Q: The target is the delta subunit of DNA-directed RNA polymerase from Spiroplasma, or possibly one domain of it. The binder is a nanobody, and both chains are numbered sequentially.

Target sequence: MQNETLIEIAYSFLCKKEKSSFNEIWTHVKKQCNISKENEEKFAGELYTGMILNANFFLKNDKFWYKRSEVSLEEIKEQLTRVEIPSNKEDE

Starting nanobody: QVQLQESGGGLVQAGGSLRLSCAASERIDSLFGVGWFRQGPGKEREFAAAINVLLDTTYYADSVKGRFTISRDNDKNTVYLQMNSLKPDDTAVYYCAAIPRGRGYSTRDAKDYDYWGQGTQVTVSS

The predicted pose of the binder on its target:
């Protein structure tokens, strides 16, 4: 099954919105691709990882996904500086 | 590296209930999934129940469906298995296991789990 097809459908869906949760995107992708319950875990995991790695998607601290083009450098800097992790690092 | 510690096992009469706990060294919401597997005397290890954390869905083996409930408490980094209407056939060592995020997996397949607890004994007397 092609990750690129899932990513393209996810991005097209996100483009119609200001923001979206992963589960909302996944529900749409699962329906559009007729993904069976047997395979849902595999493809959802692959989609999530693909979205993390894809330059068009950005996950903000509010747990919503945004189009990367709509996230300013200042917002990215603010998100990174608001993370208080006691030297556990490597969250991105 | 995820460390898992099971607790809550013991001896119980048929028809009784137990709640197993699985304490994780990492936040549950950072995992792909957490599952419970069991191995009875002279039997192969088998799937019992799982939470897919990414999808927020649960899965159960047919042999326990309706009697067992898996749940989690993210604040305590703990996953629970509530076992009701226990039968002698439920006698087994119960293992908690975890799948880290990173790739697509099946929470129902033991081979997809990277981290395993030491197990807790559940014995159901007739």
């Amino acid at each position: 099954m092609q990750n690129e097809t899932l990513i393209e459908i996810a991005y097209s869906f996100l483009c119609k919105k200001e923001k979206s949760s992963f589960n909302e995107i996944w529900t749409h992708v699962k329906k559009q691709c007729n993904i069976s319950k047997e395979n849902e875990e595999k493809f959802a995991g692959e989609l999530y990882t693909g979205m993390i790695l894809n330059a068009n998607f950005f996950l903000k601290n509010d747990k919503f996904w945004y189009k990367r083009s709509e996230v300013s450098l200042e917002e990215i800097k603010e998100q990174l500086t608001r993370v208080e992790i006691p030297s556990n690092k490597e969250d991105e | 590296q995820v460390q898992l510690q099971e607790s809550g096992g013991g001896l119980v009469q048929a028809g009784g209930s137990l709640r197993l706990s699985c304490a994780a060294s990492e936040r549950i919401d950072s995992l792909f999934g957490v599952g419970w597997f069991r191995q009875g005397p002279g039997k192969e290890r088998e799937f019992a129940a799982a939470i897919n954390v990414l999808l927020d869905t649960t899965y159960y083996a047919d042999s326990v469906k309706g009697r067992f409930t898996i749940s989690r408490d993210n604040d305590k980094n703990t996953v629970y298995l509530q076992m009701n209407s226990l039968k002698p056939d439920d006698t087994a060592v119960y293992y908690c296991a975890a799948i880290p995020r990173g790739r697509g997996y099946s929470t129902r397949d033991a081979k997809d789990y990277d981290y395993w607890g030491q197990g807790t004994q559940v014995t159901v007397s007739s």

Where is the site?

A: It is mainly helical, taking in target F22, N23, W26 and an acidic stretch from K37 to T49, with K63 on a strand. All structures here, and all verdicts on whether binding rises, falls or holds, are computed rather than measured.

Q: The starting nanobody is the first parent sequence. After L55F and Y105F, does binding go down?

A: Yes, predicted binding falls sharply. In the parent sequence, binder L55 in CDR2 lies against target W26, E40, E41 and A44, while Y105 in CDR3 only grazes the target. The design has no reliable pose. A ring may be too bulky at 55, though the substitutions cannot be separated.

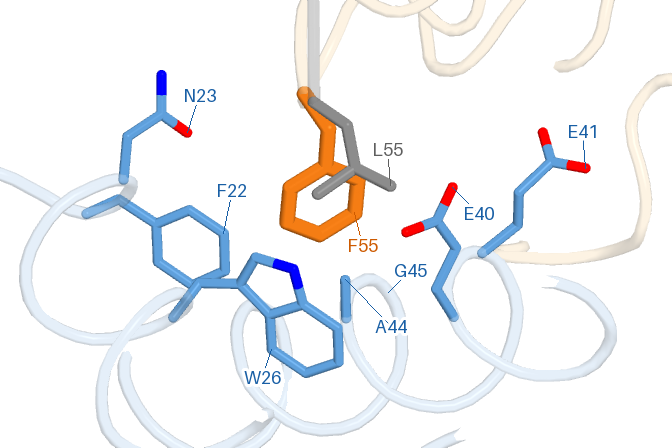
L55F overlaid on the parent pose near target W26, E40, E41 and A44, with the old side chain gray, the new one orange and the target blue. These views use one predicted model apiece and draw its polar contacts as dashes; the text goes by what most predictions agree on, which may be fewer bonds.

Q: With T57S and R101L, does the binder hold on any differently?

A: Yes, it is predicted to hold on better, and this becomes the parent sequence. In CDR3, R101 hardly reaches target Y48, whereas L101 packs against it, plausibly because leucine suits an aromatic face. S57 in CDR2 adds only a faint touch on target E40.

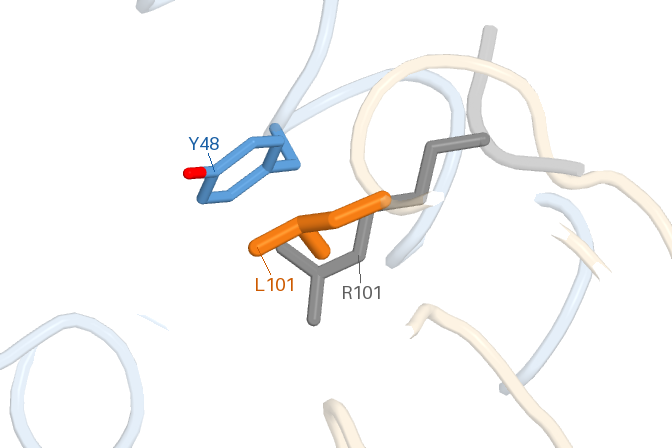
R101L beside target Y48.

Q: Do N52D and Y105D undermine what the parent sequence does well?

A: Yes, severely in the prediction, leaving no dependable pose. Binder N52 in CDR2 hydrogen-bonds to target E41, and Y105 by now has a backbone hydrogen bond with target K42. Aspartates so near E41 probably meet repulsion.

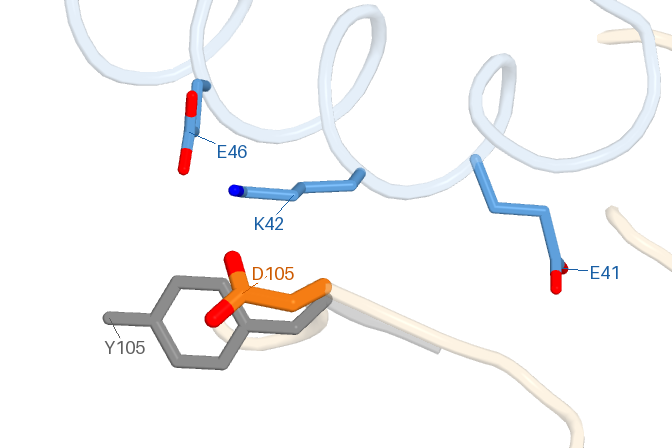
Y105D overlaid on the parent pose near target E41, K42 and E46.

Q: Is it correct that L54V with L55I outperforms the parent sequence?

A: Incorrect; it is predicted to underperform. Binder L54 in CDR2 spans target F22, A44 and Y48, but the shorter valine reaches only F22. I55 keeps leucine's partners and adds a backbone hydrogen bond to target N23. Binder Y59 gains target K37, while Y105 loses its bond to K42. The thinner packing at 54 may be the main cost.

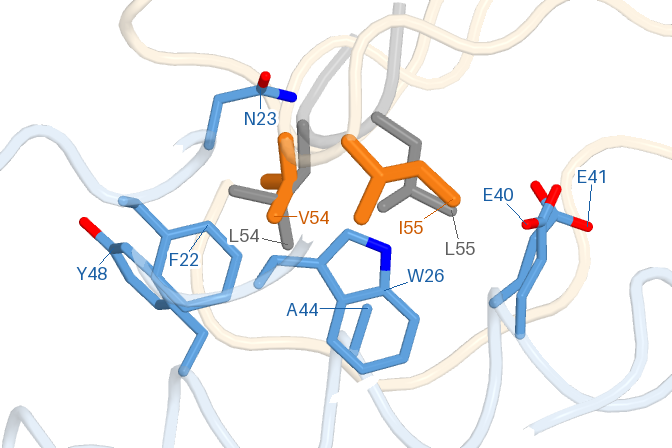
L54V and L55I among target F22, N23, W26, A44 and Y48.

Q: Do S57R, Y59K and S106E improve complementarity?

A: No, modelled binding worsens greatly. In CDR2, R57 and K59 form salt bridges with target E40 and E41 respectively, but Y59's hydrogen bond to E40 goes, and R57 nears the positive target K30. In CDR3, E106 puts negative charge beside E41, which serine merely brushed. These costs seem to outweigh the new bridges.

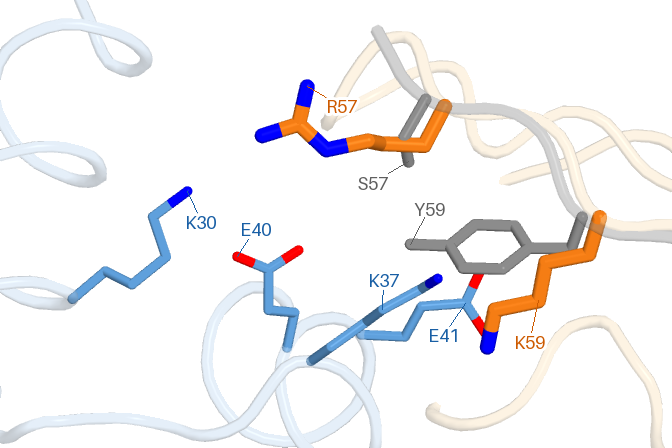
S57R and Y59K near target K30, E40 and E41.

Q: Are F32Y and L54I favourable or unfavourable?

A: Strongly unfavourable, as computed. Position 32 in CDR1 stays in marginal contact, while I54 keeps target F22 and Y48 but misses A44. The pose shifts, costing binder N52 its packing on E41, and Y59 and Y105 their hydrogen bonds. Leucine's shape may matter as well as its hydrophobicity.

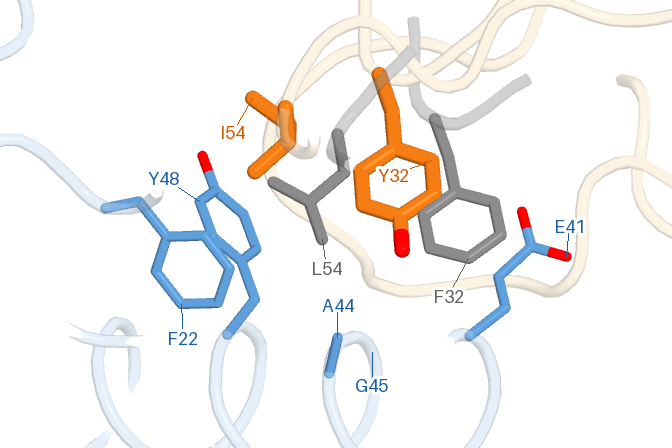
F32Y and L54I near target F22, E41, A44 and Y48.

Q: After F32T and G102S, does binding drop?

A: Yes, the predicted drop is large. T32 loses phenylalanine's light touch on target E41 and G45. G102 in CDR3 hydrogen-bonds through its backbone to target T49, which serine only skims, so there may be little room for a side chain. Binder Y59 gains K37, but L54 loses A44 and Y105 its bond to K42.

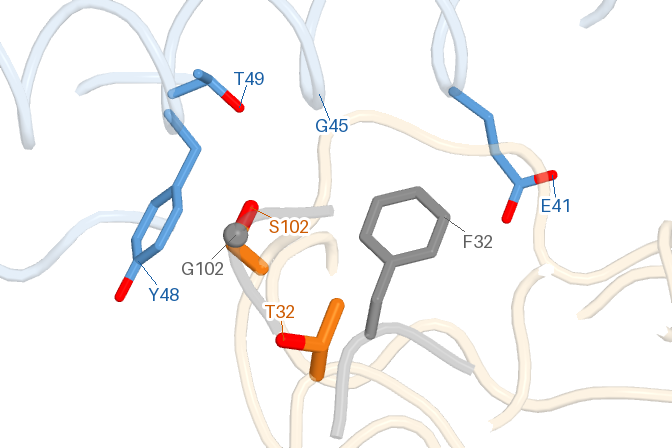
F32T and G102S near target E41, G45, Y48 and T49.

Q: Does swapping in L55Q, Y59R and S106V change the binder's hold?

A: Yes, its predicted hold is far weaker, with no credible pose. Glutamine puts a polar group where leucine meets target W26, and arginine replaces the tyrosine bonded to E40. Either could hurt, as could valine at 106.

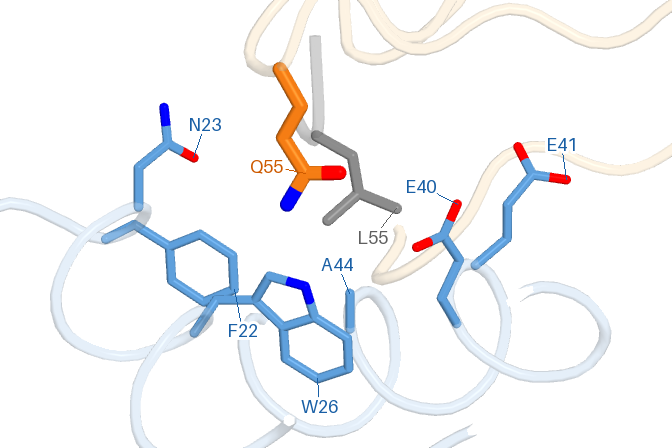
L55Q overlaid on the parent pose near target W26, E40, E41 and A44.

Q: Do L55F and S57M undercut the parent sequence?

A: Yes, heavily, according to the prediction, and the pose is uncertain. S57 has little contact to lose. Both designs carrying F55 fare poorly, suggesting that the space by target W26 and A44 suits leucine better.

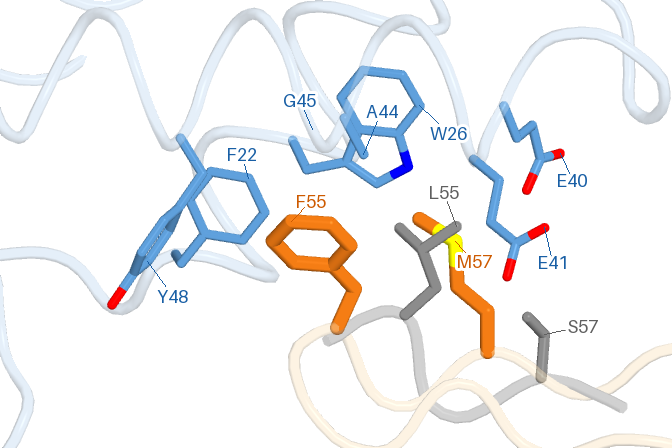
L55F and S57M near target W26, E40, E41 and A44.

Q: Is it correct that N52H, Y59R and T107R together beat the parent sequence?

A: Incorrect; the design is predicted to do far worse and cannot be placed reliably. Binder N52 and T107, the latter in CDR3, both hydrogen-bond to target E41, and Y59 packs against it. Positive charge apparently cannot replace that close fit.

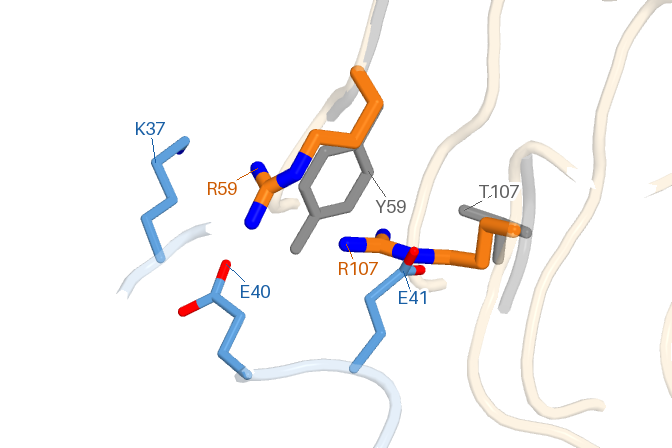
Y59R and T107R overlaid on the parent pose near target K37, E40 and E41.

Q: Do Y105L, S106L and R108E, all in CDR3, improve the fit?

A: No, computed binding is much worse, without a trustworthy pose. Binder S106 and R108 only graze target E41 in this parent sequence, but glutamate there is likely to be repelled. The leucines might also disturb Y105's backbone bond to K42.

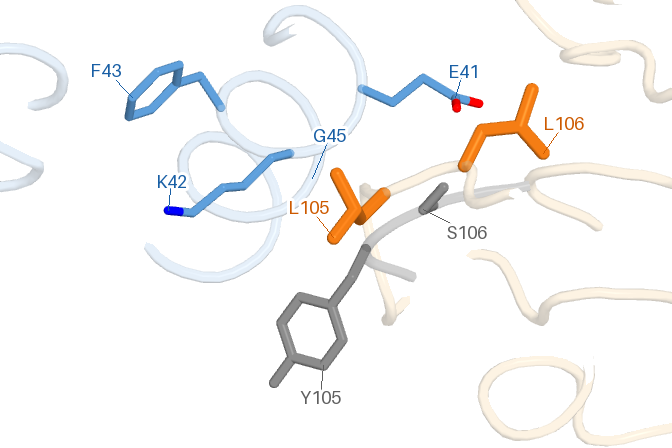
Y105L and S106L overlaid on the parent pose near target E41, K42 and G45.

Q: Are N52Y and G102L favourable or unfavourable?

A: Very unfavourable in the model, which finds no convincing pose. Both add bulk where small residues hydrogen-bond to the target, N52 to E41 and G102 to T49, so crowding is plausible.

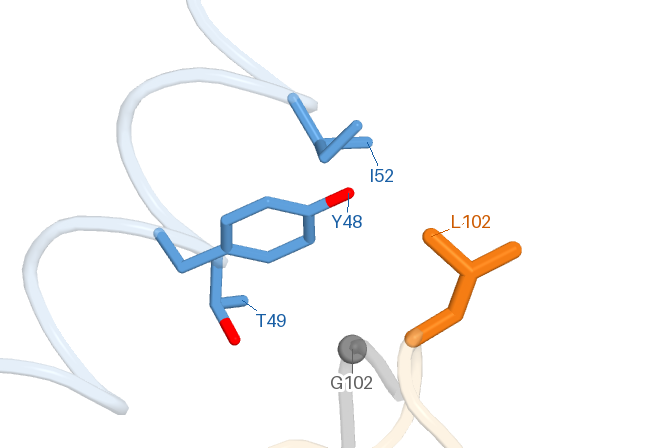
G102L overlaid on the parent pose near target Y48, T49 and I52.

Q: After D109N and Y113M, does binding go down?

A: No, predicted binding goes up, and this becomes the parent sequence. Neither CDR3 position touches the target steadily, before or after. Elsewhere, binder Y59 gains packing on target K37 and E40, and Y105 on G45. The effect seems indirect, perhaps through loop shape or reduced negative charge.

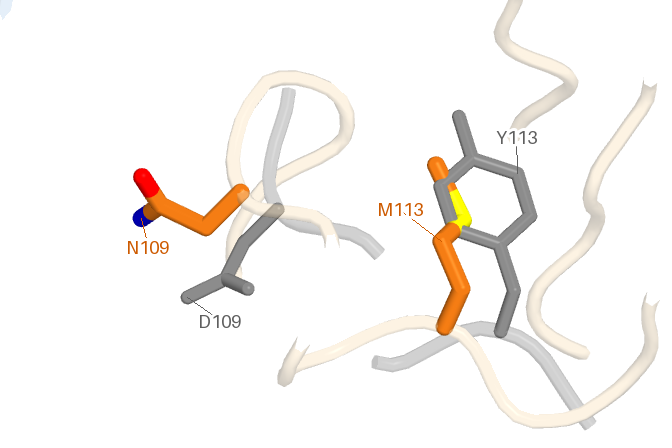
D109N and Y113M, with no target residue close enough to draw.

Q: With S106I and R108Y, does the binder hold on differently?

A: Yes, it is expected to lose much of its hold, and no firm pose emerges. Binder R108 now forms a salt bridge with target E41 and a hydrogen bond to the backbone of E38. Tyrosine cannot supply that charge, and isoleucine may crowd the loop.

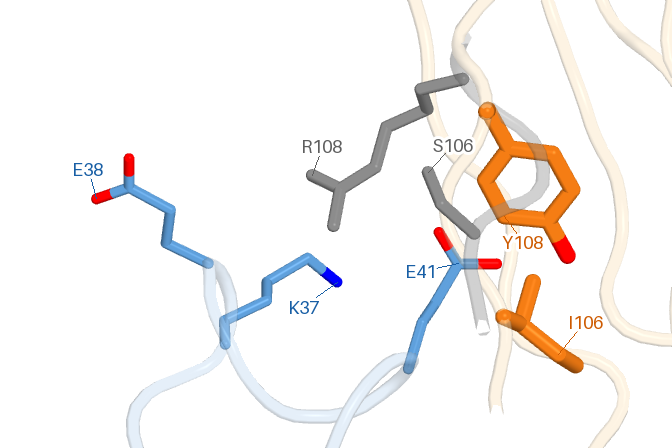
S106I and R108Y overlaid on the parent pose near target K37, E38 and E41.

Q: Do S106K and R108A undermine the parent sequence?

A: Yes, the predicted loss is large, with the pose unresolved. Alanine removes the arginine that meets target E38 and E41. Lysine at 106 does not compensate, suggesting that the placement of the charge matters.

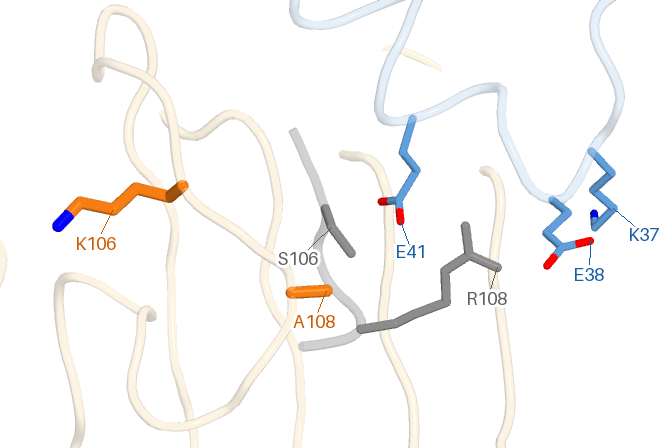
S106K and R108A overlaid on the parent pose near target K37, E38 and E41.

Q: Is it correct that L54I, T58A and Y59H outperform the parent sequence?

A: Incorrect; this CDR2 design is predicted to fall far short, with no assured pose. T58 only brushes target K37, but L54 and Y59 are well packed. Histidine may be too short to reproduce tyrosine's bond to E40.

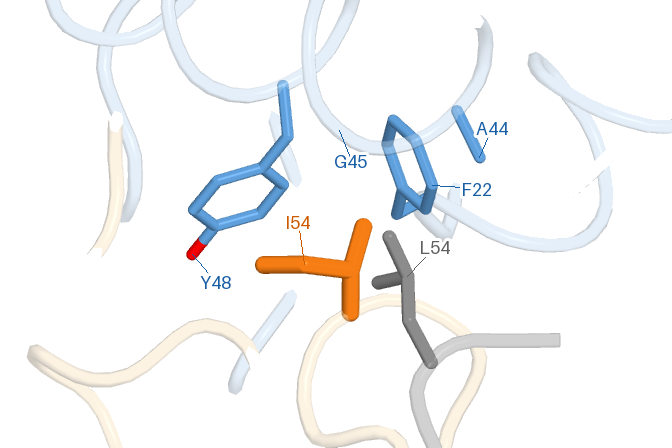
L54I near target F22, A44 and Y48.

Q: Do I28T, V53F and I99V improve complementarity?

A: Predicted binding improves, and this becomes the parent sequence. The positions lie in CDR1, CDR2 and CDR3 respectively, and none has steady target contact before or after, so contacts do not explain the gain.

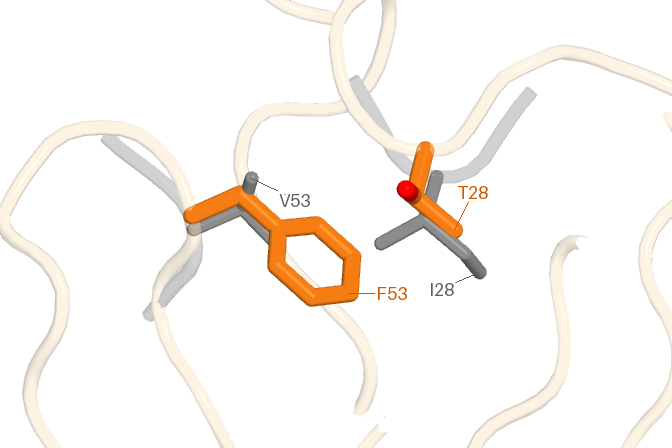
I28T and V53F, with no target residue near enough to show.

Q: Are G102D and R108I favourable or unfavourable?

A: Markedly unfavourable by prediction, with no settled pose. Aspartate adds bulk and charge where glycine bonds to target T49, and isoleucine cannot form arginine's salt bridge with E41.

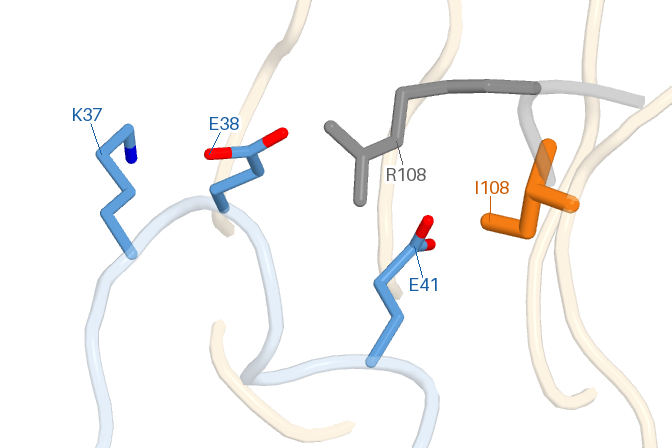
R108I overlaid on the parent pose near target K37, E38 and E41.

Q: After L54Q and L101V, does binding fall?

A: Yes, steeply in the prediction. V101 still packs against target Y48. Q54 keeps F22 and gains a backbone hydrogen bond to N23, but gives up A44 and Y48, which probably costs more.

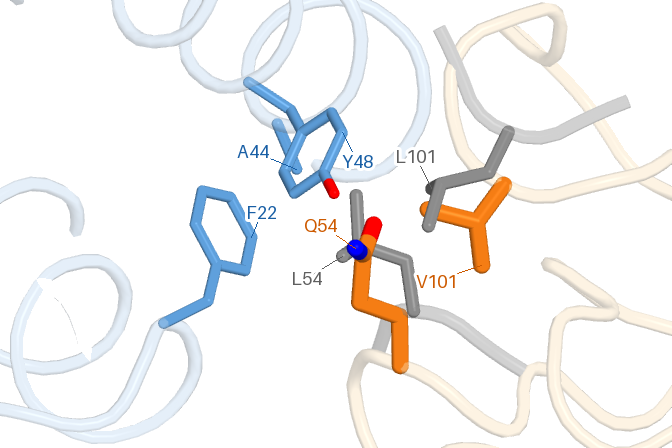
L54Q and L101V near target F22, A44 and Y48.

Q: Which design is best overall?

A: The one carrying I28T, V53F, T57S, I99V, R101L, D109N and Y113M. It is predicted to bind far better than the starting nanobody, with a confidently modelled interface.

Final sequence: QVQLQESGGGLVQAGGSLRLSCAASERTDSLFGVGWFRQGPGKEREFAAAINFLLDSTYYADSVKGRFTISRDNDKNTVYLQMNSLKPDDTAVYYCAAVPLGRGYSTRNAKDMDYWGQGTQVTVSS

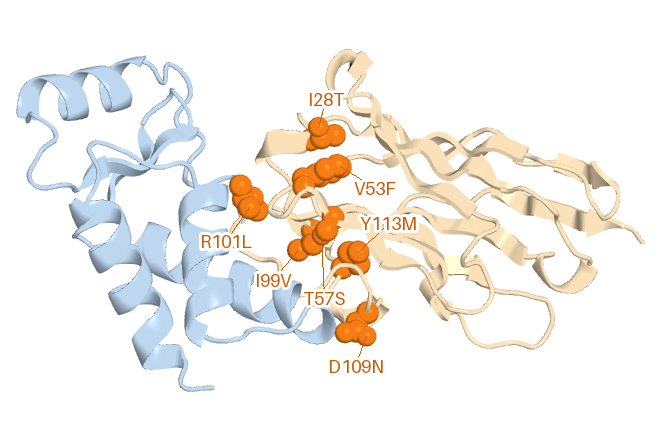
The final complex, with the target pale blue, the binder pale orange and the side chains that differ from the start as orange spheres.

Q: What does this target want from a binder?

A: The predictions favour a close polar fit around target E41, supplied by binder N52, T107 and the positive R108, with F32 packed alongside and Y59 bonded to target E40. They favour leucines at binder 54, 55 and 101 to cover target F22, W26, A44 and Y48. Glycine at 102 and tyrosine at 105 provide backbone bonds to target T49 and K42.

They disfavour acidic groups near E41, larger residues at binder 52, 102 and 106, replacing L54 or L55, and trading fitted hydrogen bonds for extra charge. Because the substitutions come in groups, each position's role is an inference. The predicted gains all come from designs that leave the established contact residues intact and change those at the edge of the interface or away from it.